Side-chain edits in a minibinder against a Dyadobacter DUF5618 protein

The binder covers a mostly helical face of its target, a DUF5618 domain-containing protein from Dyadobacter. Aromatic and aliphatic side chains share this surface with histidines and threonines, while lysines and an arginine supply positive charge on one helix and in a loop.

Target sequence: MMEAITEARRHIDNAKGFLKNNARKQDGLFQDSKYVKIAGHTAYTGILLALNELLGDKKKKTRKSAEWYQKELSSLDKKVTANFATAYEVLHLAMGYDGTKSVKIANVGLEEAEKIIDWVETRLTKKEMKNP

Starting binder sequence: GVNKMSKEELKNKAIEIKEMDNAKEALIDLLLSQGVSQFDANLLYAMFQTFDLEEVDEETEHKQMAEFVKEMTQ

This is the structural model for those sequences.
């Protein structure tokens, strides 16, 4: 439970590391798009690891579409659903698939990821505080 | 033995490997055989991990993997 949140945050930290150490930022622009792509995939995976702990069936590992995550979140919290939509567009598409040069866009995605992971942690803590 | 592969040969081989049970290890070995550093080859784990968790259509997975291999071997 908390192990999934720790791992999710480690993915976000690793993604930040790729952007800081390898993507060669200059004047608000990344110079090496392959590290932007990997950072996007790494951060997005972190979000999915956290969400799977809250939403997923641990006994049956089936892949879920982004639409599935969005639908499940929409039944729980409108703000986090919007955070996920932004994180998907930035981390998965703009960074992971396209390797955006924009440092500002990448930072938006990482901020949304942190909000999602924080929200999941809060819900898991409340779930654990419920009577066994 | 097998010598250095062309860009098209690498692209086609990567797609074939993606369908294998040991695809991650085989693709890393392929990249290392083509002179890619261990650090860069290991970046494939991030992409594979995303595809292990999110359902994406097969054509998109193949295209993204092939483009990543091409980019890593330039």
């Amino acid at each position: 439970m908390m192990e999934a949140i720790t791992e999710a945050r480690r993915h976000i930290d690793n993604a930040k590391g790729f952007l800081k150490n390898n993507a060669r930022k200059q004047d608000g622009l990344f110079q090496d798009s392959k590290y932007v792509k990997i950072a996007g995939h790494t951060a997005y995976t972190g979000i999915l690891l956290a969400l799977n702990e809250l939403l997923g069936d641990k006994k049956k590992k089936t892949r879920k579409s982004a639409e599935w995550y969005q639908k499940e979140l929409s039944s729980l919290d409108k703000k986090v659903t919007a955070n996920f939509a932004t994180a998907y567009e930035v981390l998965h598409l703009a960074m992971g698939y396209d390797g955006t040069k924009s440092v500002k866009i990448a930072n938006v995605g990482l901020e949304e990821a942190e909000k999602i992971i924080d929200w999941v942690e809060t819900r898991l803590t409340k779930k654990e505080m419920k009577n066994p | 033995g097998v010598n250095k592969m062309s860009k098209e040969e690498l692209k086609n081989k990567a797609i074939e490997i993606k369908e294998m049970d040991n695809a991650k290890e085989a693709l890393i070995d392929l990249l290392l055989s083509q002179g890619v550093s261990q650090f860069d080859a290991n970046l494939l784990y991030a992409m594979f991990q995303t595809f292990d968790l999110e359902e994406v259509d097969e054509e998109t997975e193949h295209k993204q993997m092939a483009e990543f291999v091409k980019e890593m071997t330039q």

The 74-residue minibinder meets the target mainly through its third and fourth helices and the loop between them. Helix 3 runs from target Tyr35 past Ile38 and Thr45 to Leu49, the loop lies against target Arg63 and Lys64, and helix 4 reaches target Tyr97 and Lys34. All structures and binding outcomes here are computed rather than measured. Each trial makes one edit to the incumbent, the best binder so far.

The first trial, Glu71Gln, neutralizes a helix 4 glutamate that forms a salt bridge with target Lys37 and hydrogen-bonds to target Ser33 and the backbone of Lys34. Given this edit, the variant is expected to fall short of the incumbent in binding. It cannot be placed reliably on the target, so whether the lost charge is responsible remains unclear.

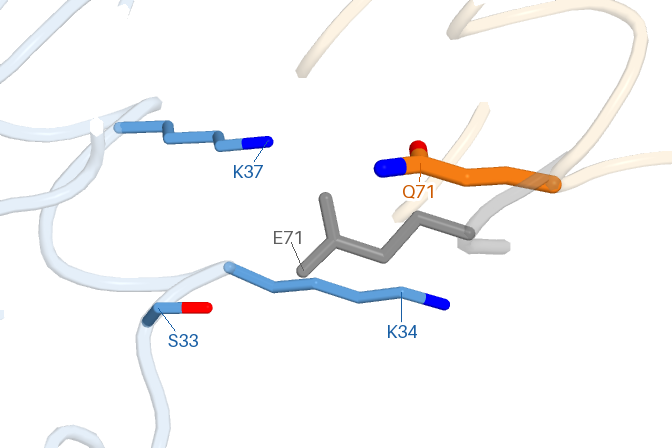
Glu71Gln beside target Ser33, Lys34 and Lys37, with the old side chain gray, the new one orange and target residues blue. In every panel, a dashed line is a polar contact in that particular model; the text goes by what most predictions agree on, which may be fewer bonds.

Asp40Phe puts an aromatic ring on helix 3 where aspartate hydrogen-bonds to target Tyr35. Relative to the incumbent, predicted binding deteriorates sharply. No dependable structure emerges, but phenylalanine cannot make that hydrogen bond and may be too bulky for the site.

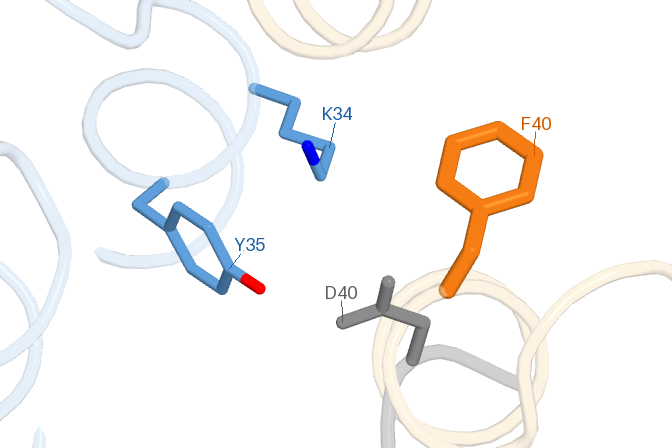
Asp40Phe with target Lys34 and Tyr35, the variant laid onto the earlier design's pose.

Glu71Leu gives a nonpolar side chain to the position that touches target Ser33, Lys34 and Lys37. Under this edit, modelled binding is essentially unaffected, and the incumbent stays. Leucine rests against both lysines, whose long hydrocarbon stems may offer enough packing to offset the lost polar bonds. Contacts also shift elsewhere, so the compensation need not be local.

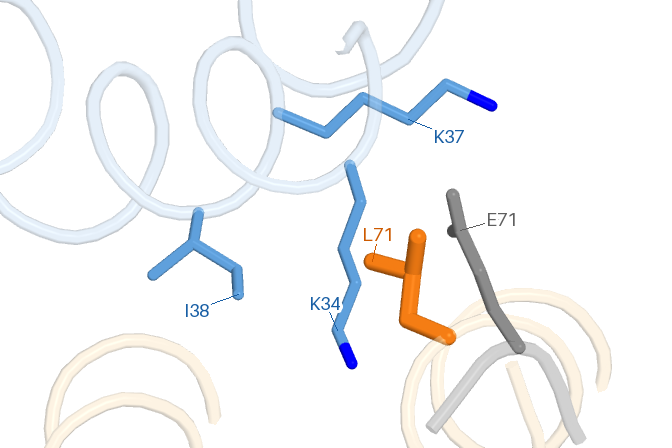
Glu71Leu with target Lys34, Lys37 and Ile38, the old binder laid onto the new pose.

Met72Glu replaces a helix 4 methionine that lies against target Lys34. Once it is made, the binder is predicted to grip more loosely than the incumbent does. The geometry is uncertain, but a possible charge pair with the lysine seems a poor substitute for nonpolar contact.

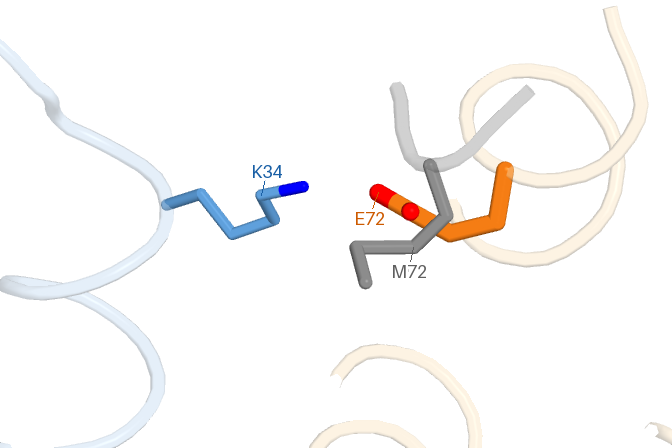
Met72Glu beside target Lys34.

Leu53Ile alters the end of helix 3, where leucine nestles against target Leu48 and Leu49 and shares a backbone hydrogen bond with target Lys64. The prediction is greatly impaired binding, with no trustworthy pose. Isoleucine is just as hydrophobic but branches closer to the backbone, which suggests that shape matters here.

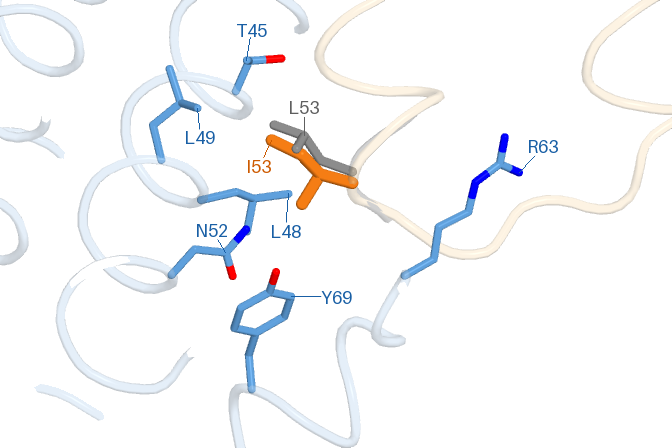
Leu53Ile among target Thr45, Leu48, Leu49, Asn52, Arg63 and Tyr69.

Glu67His changes a helix 4 residue that has no persistent contact with the target. The model estimates that this boosts binding, and the variant becomes the incumbent. Histidine hydrogen-bonds to the backbone of target Gly96 and leans on target Tyr97, so a ring that can do both plausibly accounts for the gain. Binder Lys18 and Glu19 also engage target Arg63, while a few helix 3 contacts lapse.

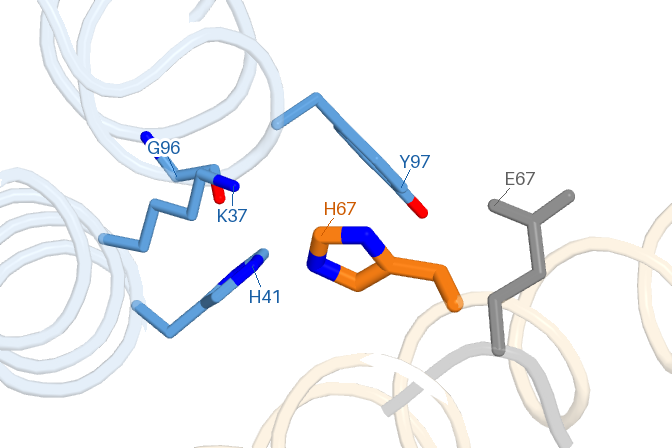
Glu67His with target Lys37, His41, Gly96 and Tyr97, the old binder laid onto the new pose.

Phe51Ala removes a helix 3 ring that, in the new incumbent, sits against target His41 and Tyr97. With this edit, the variant is expected to fall far short of the incumbent. Its placement is unresolved, but a methyl group probably leaves a gap beside those target rings.

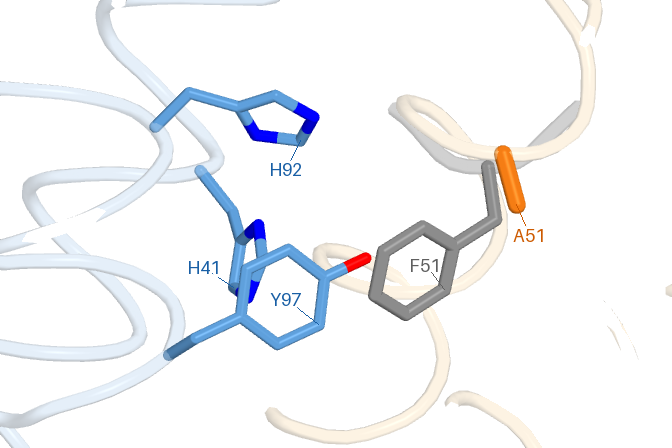
Phe51Ala with target His41, His92 and Tyr97.

Leu43Tyr enlarges a helix 3 side chain that touches target Phe18, Tyr35 and Ile38. Compared with the incumbent, computed binding deteriorates. Without a reliable pose the cause is conjecture, though this hydrophobic patch may lack room for a rigid ring.

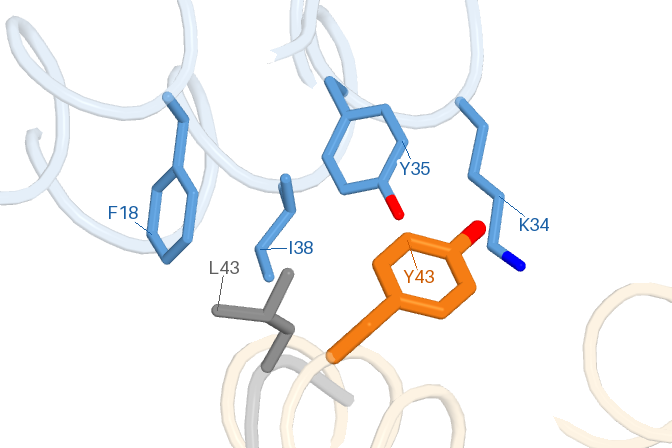
Leu43Tyr with target Phe18, Lys34, Tyr35 and Ile38.

Asp52Gln replaces a helix 3 aspartate that forms salt bridges with target Lys61 and Arg63 and hydrogen-bonds to that arginine through its backbone. Under this edit, predicted binding is far better, and Gln52 joins His67 in the incumbent. The backbone bond survives and the salt bridges disappear, so the local contacts do not explain the gain. Glutamine generally suits a helix better than aspartate and may steady this turn.

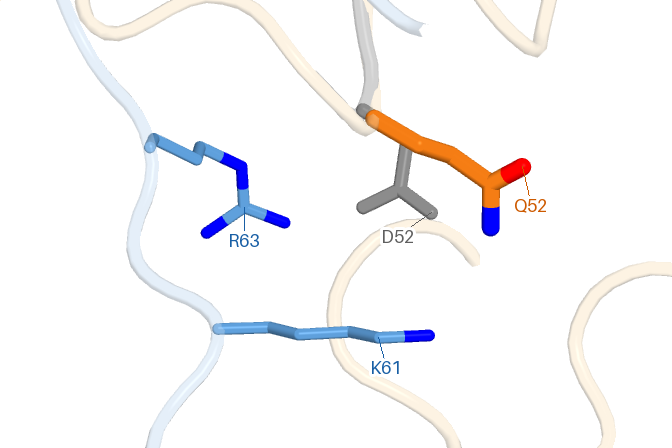
Asp52Gln beside target Lys61 and Arg63.

Leu43Ala shortens the side chain facing target Phe18, Tyr35 and Ile38. Once this edit is made, the binder is expected to hold the target far more tightly, and Ala43 is carried forward too. Alanine still reaches target Phe18 and Ile38, and binder Phe39 regains contact with target Tyr35. Together with the tyrosine result, this suggests that a small residue lets helix 3 seat more comfortably.

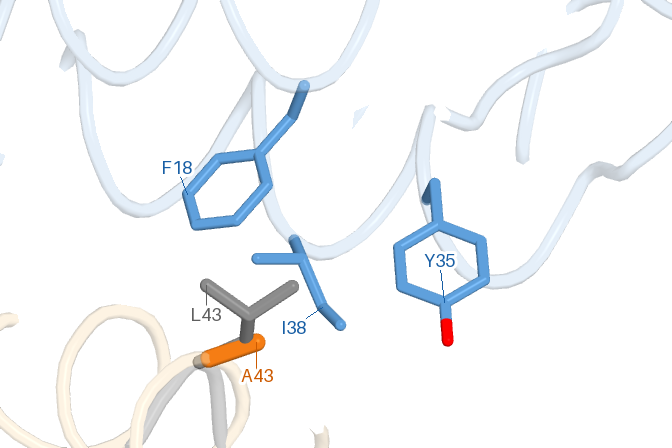
Leu43Ala with target Phe18, Tyr35 and Ile38.

Lys18Gly strips the side chain from a helix 1 residue whose backbone hydrogen-bonds to target Arg63 and whose positive charge lies near that same arginine. The model reports severely impaired binding. Glycine keeps no lasting target contact. Any relief from repulsion is probably outweighed by a more flexible helix and the lost backbone bond.

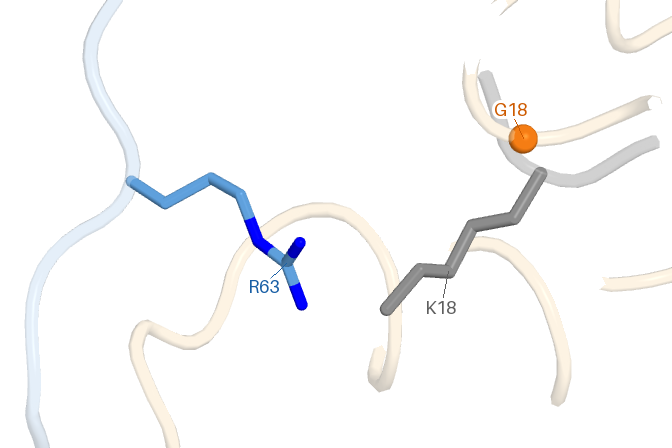
Lys18Gly beside target Arg63.

Lys18Leu swaps the same lysine, with its backbone bond to target Arg63, for an uncharged residue that favors helices. By the model's estimate, this diminishes binding. Leucine only grazes the arginine, and the bond is again absent. Better helix support may be why it costs less than glycine.

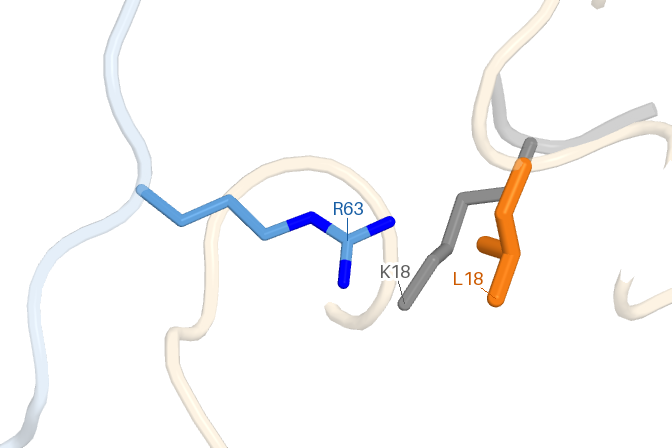
Lys18Leu beside target Arg63.

Gln52Trp introduces a large ring where glutamine contacts target Arg63 through its backbone alone. Given this edit, the variant is expected to bind far less well than the incumbent. Tryptophan keeps the backbone bond and adds packing against target Lys61, so the contacts offer no clear cause. Its bulk may sit awkwardly beside the charged target loop.

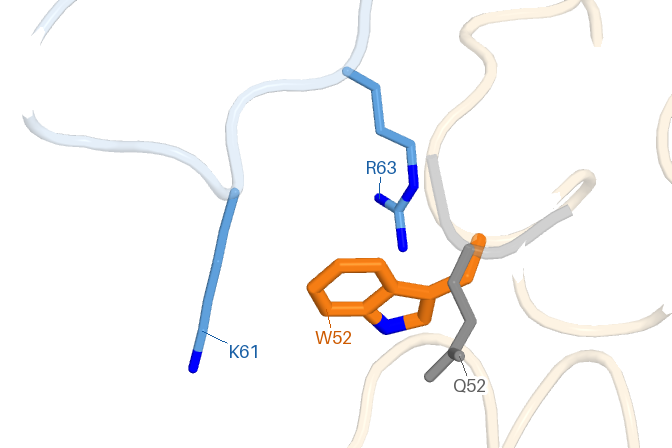
Gln52Trp beside target Lys61 and Arg63.

His67Glu restores the starting residue where histidine now hydrogen-bonds to target His41 and the Gly96 backbone and rests on target Tyr97. Relative to the incumbent, predicted binding declines steeply. Glutamate trades all of these for a salt bridge with target Lys37, which supports the inference that the histidine's own contacts make it valuable.

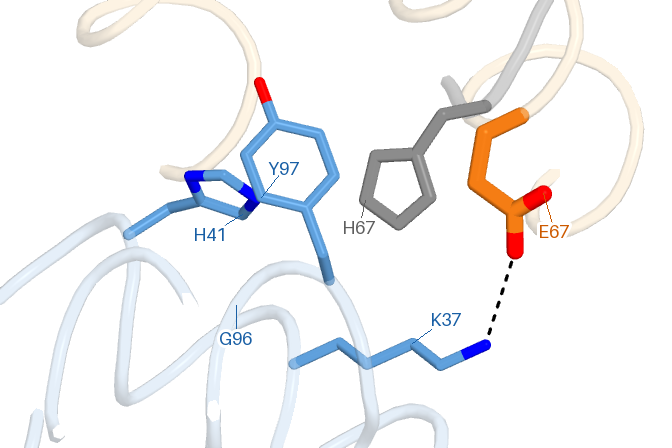
His67Glu with target Lys37, His41, Gly96 and Tyr97.

Phe39His puts a smaller, more polar ring on helix 3, where phenylalanine lies against target Asn22 and Tyr35. Under this edit, modelled binding is worse. Histidine merely brushes both residues, so the broader nonpolar ring probably covers this edge of the site better.

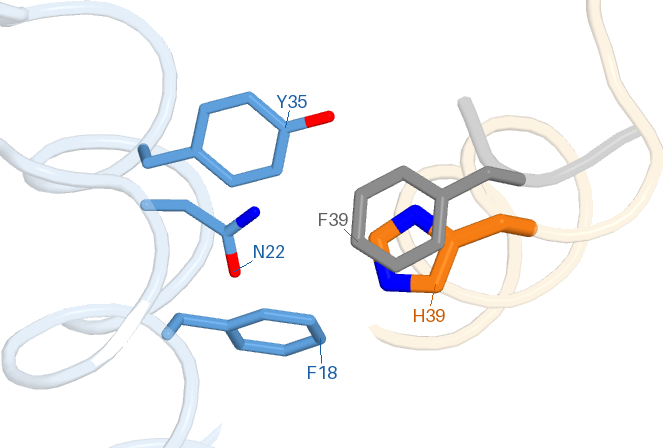
Phe39His with target Phe18, Asn22 and Tyr35.

Glu54His replaces a loop glutamate that touches and hydrogen-bonds to target His92. With the edit in place, the binder is predicted to grip far more loosely. Histidine instead hydrogen-bonds to target Tyr44 and the Lys64 backbone and presses against target Tyr44, Leu48, Ala66 and Tyr69. These new contacts apparently cannot replace the pairing of an acid with target His92.

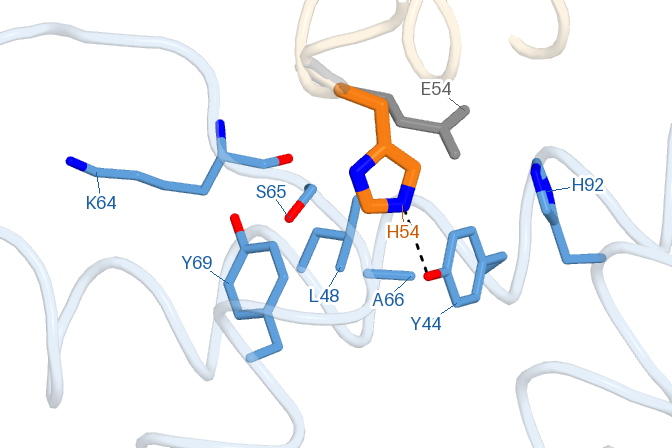
Glu54His among target Tyr44, Leu48, Lys64, Ser65, Ala66, Tyr69 and His92.

Gln52Glu adds negative charge, at unchanged length, to the residue whose backbone bonds to target Arg63. The computed result is roughly unaltered binding, and the incumbent keeps glutamine. Glutamate preserves the backbone bond and forms no salt bridge. Aspartate's drawback here therefore seems to lie in its shortness or backbone preferences rather than its charge.

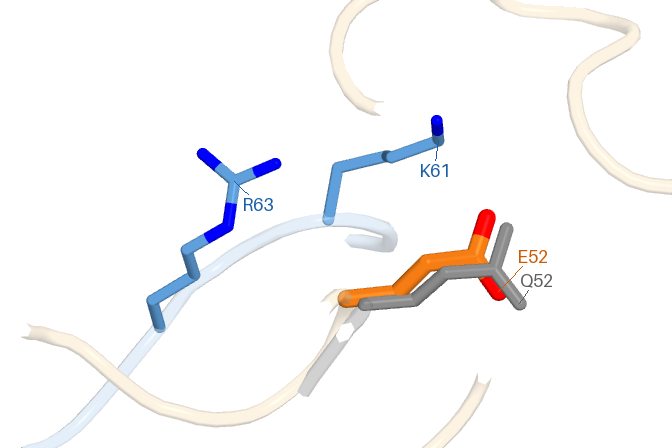
Gln52Glu beside target Lys61 and Arg63.

Asp40Lys reverses the charge of an aspartate that now forms a salt bridge with target Lys34 as well as its hydrogen bond to target Tyr35. The model estimates that this greatly diminishes binding. Both interactions vanish and the new lysine lies against target Lys34, probably turning attraction into repulsion.

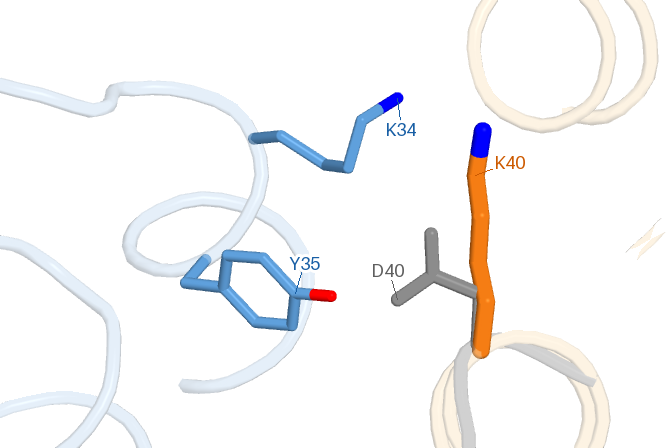
Asp40Lys beside target Lys34 and Tyr35.

The best design in the series carries Leu43Ala, Asp52Gln and Glu67His. It is predicted to bind far better than the starting design, and its interface is modelled with confidence.

Final binder sequence: GVNKMSKEELKNKAIEIKEMDNAKEALIDLLLSQGVSQFDANALYAMFQTFQLEEVDEETEHKQMAHFVKEMTQ

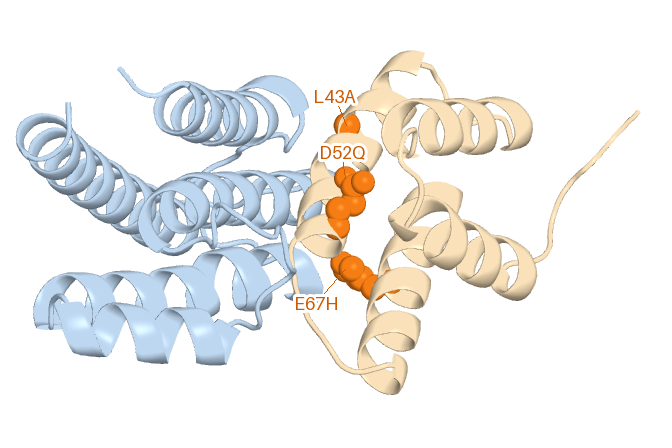
The whole final complex, with the target pale blue, the binder pale orange and the side chains from Leu43Ala, Asp52Gln and Glu67His as orange spheres.

The predictions favor a binder whose helix 3 matches the target's contours: phenylalanine at 39 against target Asn22 and Tyr35, a small alanine at 43 against target Phe18 and Ile38, phenylalanine at 51 against target His41, and leucine at 53 against target Leu48 and Leu49. Binder Gln49 and Thr50 add hydrogen bonds along this helix, though no trial tests them.

Around that core, the predictions favor specific polar partners: binder Asp40 for target Lys34 and Tyr35, binder Glu54 for target His92, and binder His67 for target His41, Gly96 and Tyr97. Target Arg63 bonds to the binder's backbone at 18, where lysine does best, and at 52, where glutamine or glutamate is preferred. On helix 4, position 71 accepts glutamate or leucine more readily than glutamine, and 72 prefers methionine to glutamate.

The changes to avoid, by these predictions, are bulk at 43, aspartate or tryptophan at 52, branching near the backbone at 53, glycine at 18, shrinking the phenylalanines at 39 and 51, and giving up the acids at 40 and 54 or the histidine at 67. On this surface, an extra contact or salt bridge appears to count for less than a side chain that fits its position.